Engineer: This site on a single-stranded DNA-binding protein from Oscillospiraceae is a helix carrying both positive and negative charges, flanked by loops. How does a nanobody match such mixed chemistry? Numbering is sequential along each chain, not an antibody scheme.

Target: MNSVNIMGRIATDLTLRPVRSSAGVVLNFRVAVDRYAGGGKVTDFIRCTAWGKTAERICTYLTKGNMIAISGSLTTGEYIDRNNIRRFTTDVFVKDFYFTGDKFRRSNEQNSPVYDDLSDFEEV

Starting nanobody: QVQLVESGGGLVRTGGSLRLSCAASGSNLGYAIWKWYRQAPGLQREWIATIYVRGMIIYASSVEGRFTGSRENEETVYLYLNNLEPEDTAVYYCEVEDLMLDESYWGQGTQVTVSS

Structure prediction before any mutation:
């Protein structure tokens, strides 16, 4: 059993990258999740990876600063850094995501105040 | 129901340029994403570019730097084909996808032929 659920604010810009020469895409982003420890609040910046249609939906309906709820699983990876040191990573693989009451944005609505519709829950 | 019409194809010489357009009619397309594909005879359909709602555009590596997408409005996108080569000869297709309804619509295609 490998199941992760997190809720927090998107902490990075959302940039889709193509997977090879195909319509498939990947989205790497971080989610800021608050917890309380010791004498105050600590923010964890959790690495998340979404693929394909899920990545497109996140990038289409959400942006940096929006709240997001994610259901997924932990994945691990490794890389060699520029100092030739092996580094280990842990990412949340996004299976599903949910809106949390923030209103998703339409293209080019910069001439209107951003309206957060916190009275309604909207699902993609 | 969404209907798509591609246009702007034709015959050009190597090194030439074309502008393809895809026009849609139908439901609200403000959140739609638009994709360009091409298919040469005897080959599988090849993805070329995706145009996203907030203006992000991604390209296949085979065309990056030569092709440029743009979104004119909620119902029309363009694909500018520059520095065309004979290998770019294909039928070019437009797809519009409504991610909210999980629906996808295709046009009939427009022929691009690049002569030596």
């Amino acid at each position: 059993m490998n199941s992760v659920n997190i809720m927090g604010r998107i902490a990075t810009d959302l940039t889709l990258r193509p997977v090879r020469s195909s319509a498939g895409v990947v989205l790497n982003f971080r989610v800021a999740v608050d917890r309380y420890a010791g004498g105050g609040k600590v923010t964890d910046f959790i690495r998340c990876t979404a693929w394909g249609k899920t990545a497109e939906r996140i990038c289409t309906y959400l942006t940096k600063g929006n709240m997001i709820a994610i259901s997924g699983s932990l994945t691990t990876g490794e890389y060699i850094d520029r100092n030739n040191i092996r580094r280990f990573t842990t990412d949340v693989f996004v299976k599903d995501f949910y809106f949390t009451g923030d209103k998703f944005r339409r293209s080019n609505e910069q001439n209107s105040p951003v309206y957060d519709d916190l009275s309604d829950f909207e699902e993609v | 129901q969404v209907q798509l019409v591609e246009s702007g194809g034709g015959l050009v010489r190597t090194g030439g340029s074309l502008r393809l357009s895809c026009a849609a009619s139908g439901s609200n397309l403000g959140y739609a994403i638009w994709k360009w594909y091409r298919q040469a005879p005897g080959l599988q359909r090849e993805w070329i570019a995706t145009i996203y709602v907030r203006g992000m555009i991604i390209y296949a590596s085979s065309v990056e730097g030569r092709f440029t997408g743009s979104r004119e409005n909620e119902e029309t996108v363009y694909l500018y084909l520059n520095n065309l080569e004979p290998e770019d000869t294909a039928v070019y297709y437009c797809e519009v996808e409504d991610l909210m309804l999980d629906e996808s619509y295709w046009g009939q295609g427009t022929q691009v032929t690049v002569s030596s």

Analyst: All structures and binding effects here are computed, not measured. Each trial alters the reference, the best binder so far.

Engineer: Suppose someone swaps in Y31P/Y52P/L99Y. Is that an upgrade?

Analyst: No, a predicted downgrade. In CDR1, P31 keeps target Y61 but loses R105 and R106. In CDR2, P52 gives up target L16 and a hydrogen bond to E56, which proline cannot donate. In CDR3, Y99 covers less of the helix than leucine. Any of these losses could matter.

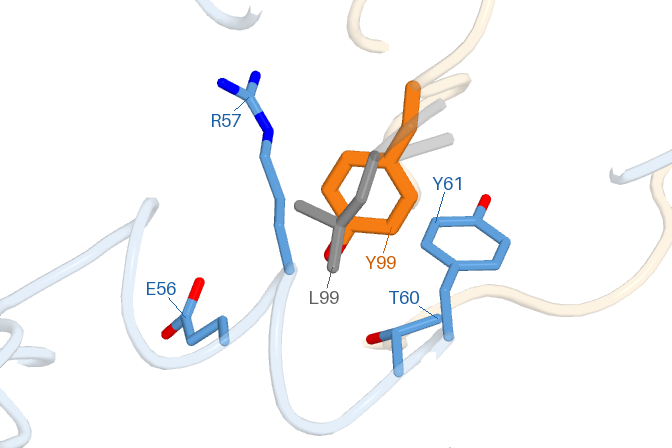
L99Y near target E56, R57, T60 and Y61, with the old side chain gray, the new orange and the target blue. Each close-up shows one of several predicted models, with close polar atoms joined by dashes; the text counts only contacts that most of the models share.

Engineer: Following G30L/Y31E/V53T/L99R, how does the binder compare?

Analyst: It is predicted to bind far worse, with no reliable pose. Arginine replaces a leucine lying against target K53 and R57, so repulsion is plausible, though not isolated.

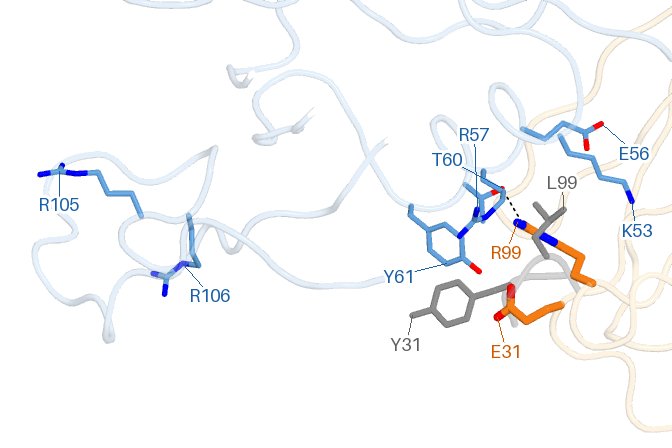
L99R and Y31E with target K53, R57, Y61 and R105.

Engineer: Does R54I push affinity up or down?

Analyst: Predicted affinity goes sharply down, and the placement becomes uncertain. Binder R54 hydrogen-bonds to the backbone of target C59, T60 and L62. Isoleucine's short, branched, nonpolar side chain presumably cannot replace that anchor.

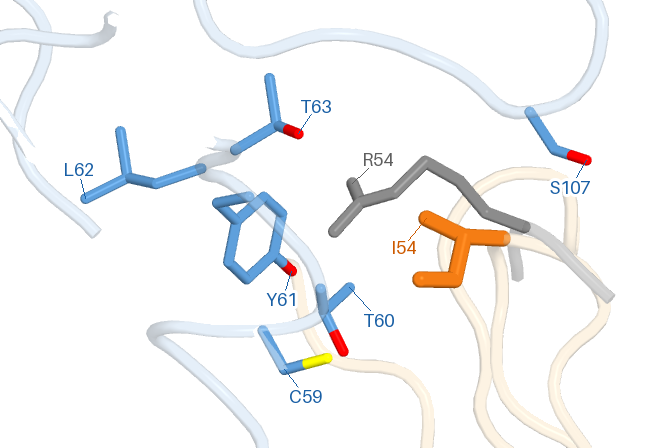
R54I beside target C59, T60 and L62.

Engineer: Characterise the effect of Y31R.

Analyst: Favourable: predicted binding improves, making this the reference. Tyrosine contacts target Y61, R105 and R106. Arginine keeps Y61 and trades a backbone hydrogen bond at R106 for one at T60. A long donor may suit the exposed carbonyls near the helix end.

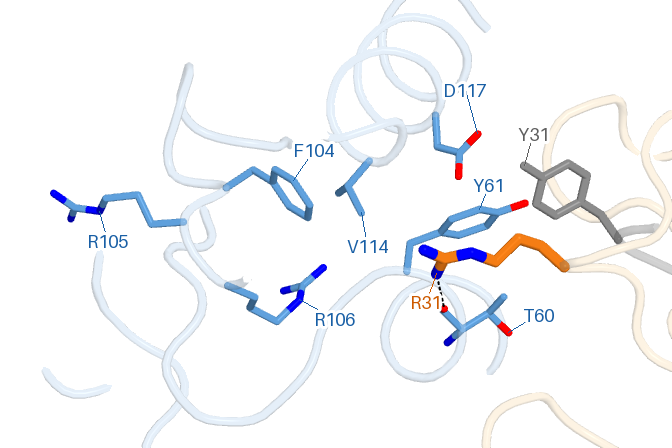
Y31R among target T60, Y61, R105 and R106.

Engineer: Would K35R/R54Y/M56Q/I58L compromise the hold?

Analyst: Unlikely; the modelled hold tightens, and all are carried forward. R35 preserves the salt bridge to target E56. Y54 exchanges backbone hydrogen bonds for ring contact with target C59, T60 and R105. Q56 adds a hydrogen bond to target L16's backbone, unavailable to methionine, while L58 retains target P18. The pose shifts and binder R31 reaches target F104 and R105, so credit is shared.

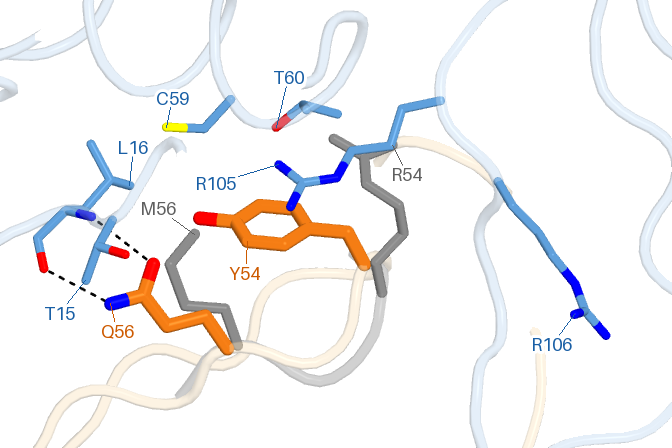
R54Y and M56Q with target L16, C59, T60 and R105.

Engineer: Does Y52N/Y54M/L99S/M100K undermine what the reference does well?

Analyst: Yes, severely in the prediction, leaving no dependable pose. The tyrosines covering target L16, E56, C59 and T60 go, as does the leucine against R57. Lost packing is a likely cause.

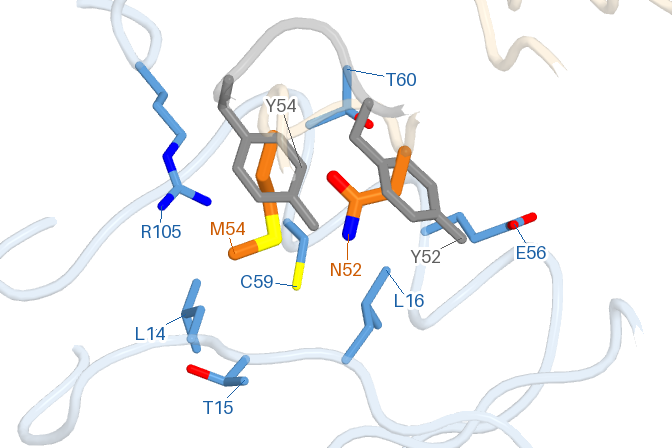
Y54M and Y52N near target L16, E56, C59 and T60.

Engineer: Would G30F/R35W/Y54W be an upgrade?

Analyst: No, a large predicted downgrade, without a settled pose. W35 cannot form the salt bridge to target E56, and the added bulk may crowd the interface.

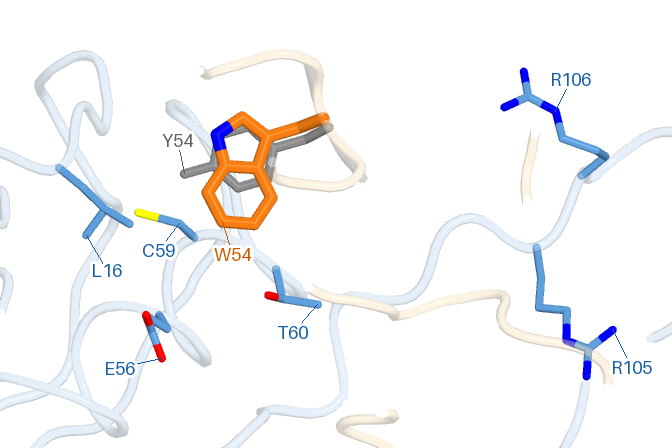
Y54W near target C59, T60 and R105.

Engineer: How does the binder compare after I33Y/R35W/D102N?

Analyst: Its computed binding is far worse, and its position unresolved. The charges pairing with target E56 and K53 disappear, while a larger ring replaces the isoleucine against E56. Lost pairing or crowding could be responsible.

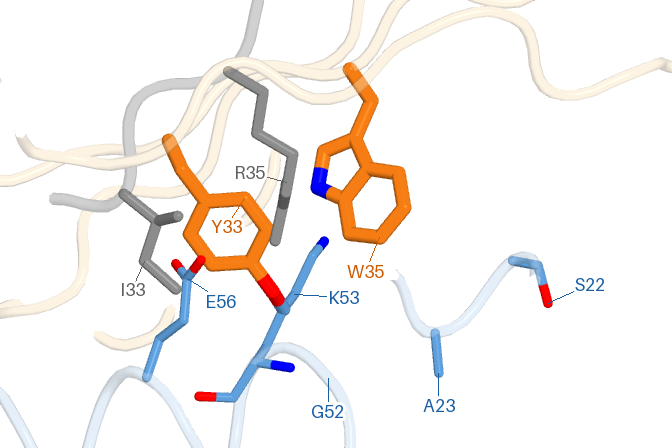
I33Y and R35W around target A23, K53 and E56.

Engineer: Which way does I33L/Y54H/L58I move affinity?

Analyst: Down, by prediction. L33 still meets target E56 and I58 adds L16, but the smaller H54 ring keeps only R105, losing C59 and T60. The pose shifts and binder R31 leaves target T60, suggesting a looser grip on the helix end.

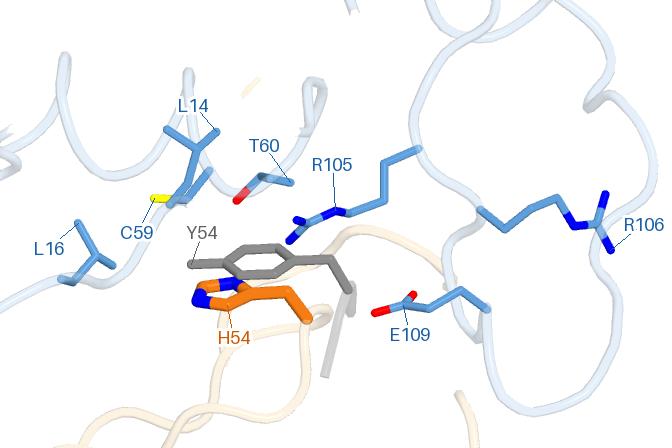
Y54H with target C59, T60 and R105.

Engineer: What is the effect of I33A/V53A/E97D?

Analyst: Favourable in the model, so this becomes the reference. A33 withdraws from target E56, A53 keeps its backbone hydrogen bond to target N108, and D97 retains the salt bridge to target K53, still near E56's like charge. Binder L99 gains packing against target K53 and E56 but loses it at R57. Smaller side chains may let the surfaces settle together, though none is tested alone.

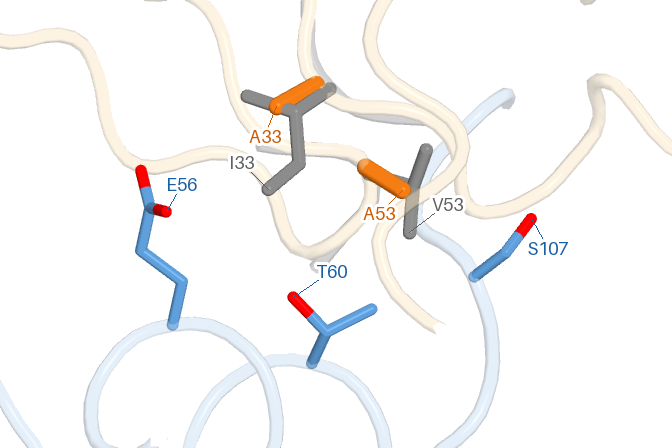
V53A and I33A near target E56, T60 and S107.

Engineer: Is D102S likely to weaken the hold?

Analyst: Unlikely; the predicted hold stays about the same, and the reference stands. A salt bridge to target K53 gives way to a hydrogen bond to R57. That may compensate, and binder D97 still pairs with K53.

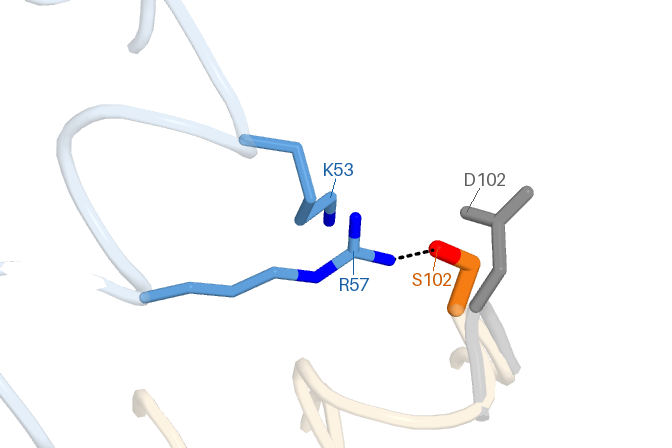
D102S beside target K53 and R57.

Engineer: Does R35K undermine the reference?

Analyst: No, it keeps pace in the prediction, though R35 stays. Lysine also forms the salt bridge to target E56, suggesting that charge matters more than shape here.

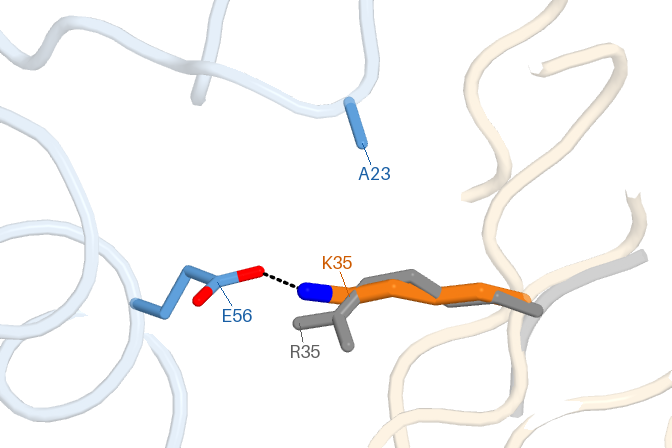
R35K with target A23 and E56.

Engineer: Suppose G30S goes in. An upgrade?

Analyst: More of a wash, as computed, so G30 remains. Either residue only grazes target S107, apparently leaving the hydroxyl little to do.

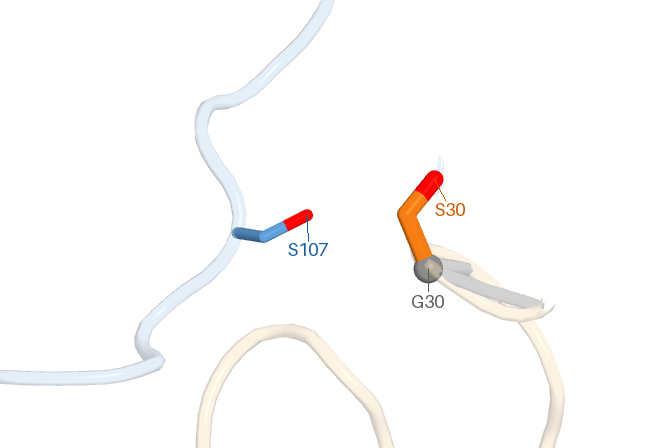
G30S next to target S107.

Engineer: Following R31T/R35F/M100I, how does binding compare?

Analyst: It is predicted to be worse. T31 hydrogen-bonds to target Y61 but loses F104 and the backbone bonds to T60 and R105. F35 touches target A23 instead of pairing with E56. I100 keeps target Y61 but loses R57 and F99. Reach and charge both seem to count.

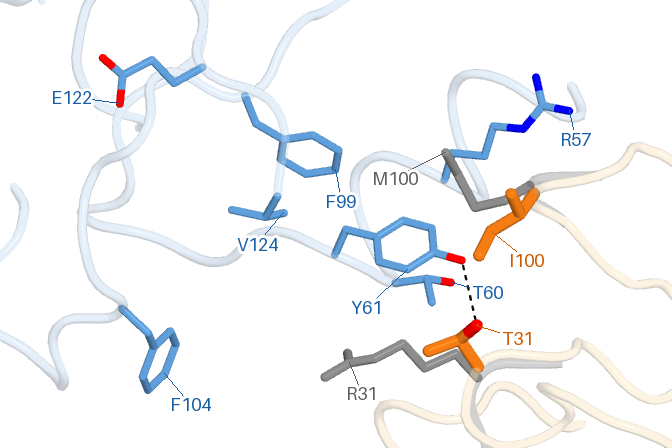
R31T and M100I with target R57, T60, Y61, F99 and F104.

Engineer: Does R31G/R35Y/Y52F/Y54L raise or lower affinity?

Analyst: It lowers predicted affinity greatly, and no trustworthy pose emerges. This removes the donors to the target backbone and the charge and hydroxyl facing target E56, along with the ring against C59. Their separate costs are unknown.

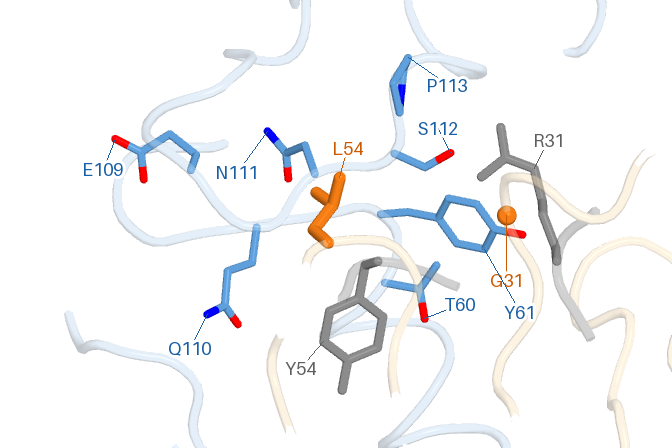
Y54L and R31G near target T60 and Y61.

Engineer: Characterise R31N/G55Y/L58V/D97L.

Analyst: Strongly unfavourable: modelled binding suffers. N31 touches target T60 and Y61 without arginine's backbone hydrogen bonds, and L97 abandons the salt bridge to target K53. V58 keeps the same partners, and Y55 finds none. The polar losses probably outweigh removing a like charge near target E56.

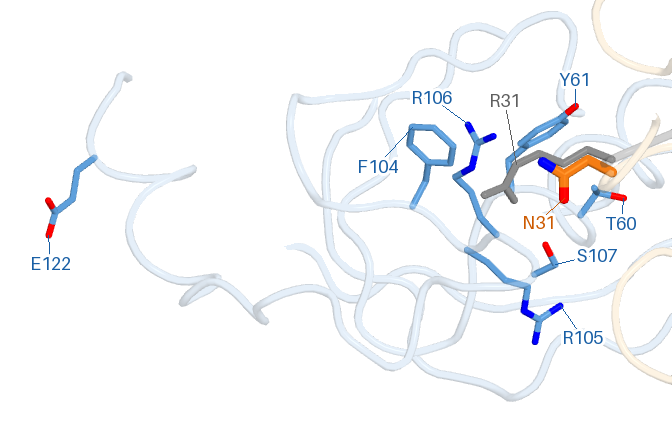
R31N among target T60, Y61, F104 and R105.

Engineer: Would A53V/Y54R/L58I compromise the hold?

Analyst: Yes, the predicted hold weakens. V53 loses the backbone bond to target N108, and I58 loses L16. R54 hydrogen-bonds to target L62's backbone but gives up C59 and R105, while binder R31 leaves target T60 and F104. These reversions apparently fit the remodelled interface less well.

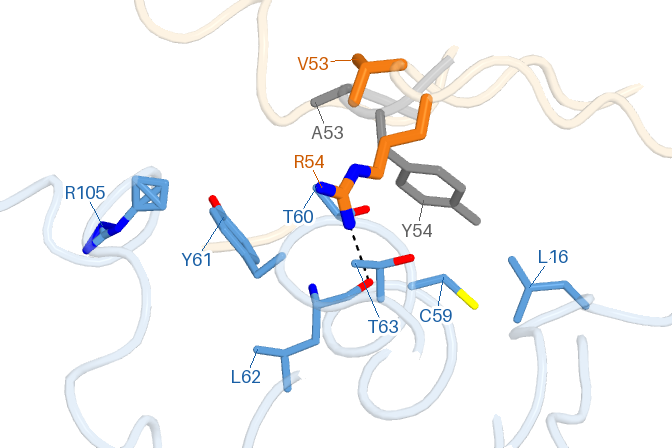
Y54R and A53V near target C59, T60, L62 and R105.

Engineer: Does Y54W/G55L/Q56L/D102Y undermine the reference?

Analyst: Yes, heavily, by prediction. W54 adds target L16 and L55 reaches Q110, but L56 loses the backbone hydrogen bond to L16. Y102 trades the salt bridge to target K53 for packing and a hydrogen bond to R57, and binder L99 loses target K53 and T60. The contacts don't fully explain so large a drop.

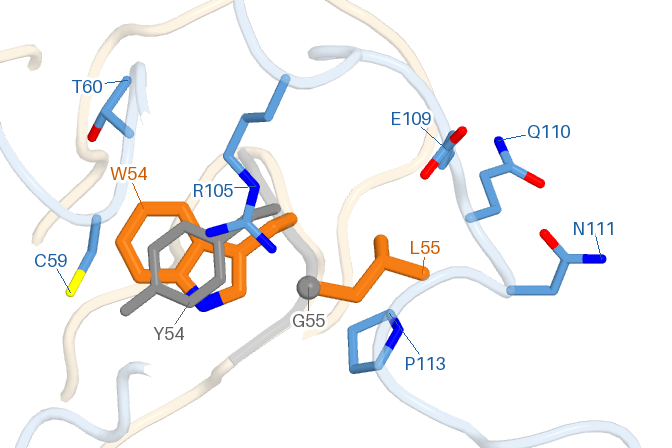
Y54W and G55L with target C59, T60, R105 and Q110.

Engineer: Which design comes out best?

Analyst: The one carrying Y31R/I33A/K35R/V53A/R54Y/M56Q/I58L/E97D. It is predicted to bind far better than the start, with a confidently modelled interface.

Final nanobody: QVQLVESGGGLVRTGGSLRLSCAASGSNLGRAAWRWYRQAPGLQREWIATIYAYGQILYASSVEGRFTGSRENEETVYLYLNNLEPEDTAVYYCEVDDLMLDESYWGQGTQVTVSS

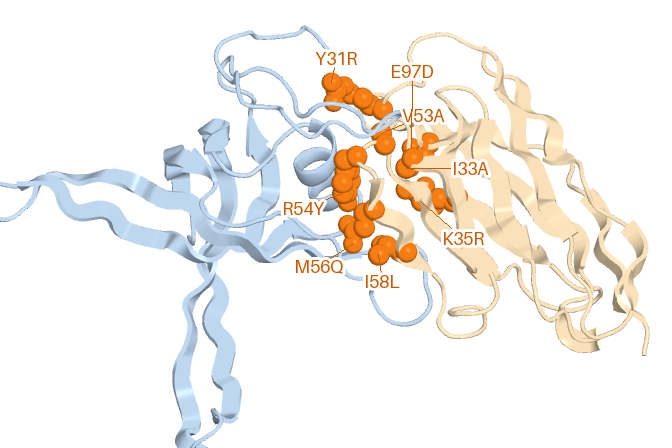
The final complex, target pale blue and binder pale orange, with changed side chains as orange spheres.

Engineer: So what does this target want?

Analyst: The predictions favour anchoring the helix end around target T60, with arginine at binder 31 bonding to backbone and tyrosine at 54 lying alongside. They favour a positive charge at 35 for target E56 and an acid at 97 for target K53. Binder Y52, Q56 and L58 cover target L16, L99 and M100 lie along the helix, and framework W47 and S61 meet the loop around target S21. Small residues at 33 and 53 suit the best design, while 30 and 102 tolerate serine.

They disfavour isoleucine at 54 in the starting design. On the weaker evidence of combined substitutions, avoid aromatics at 35, short residues at 31, removing the acid at 97, and replacing Y52 or L99.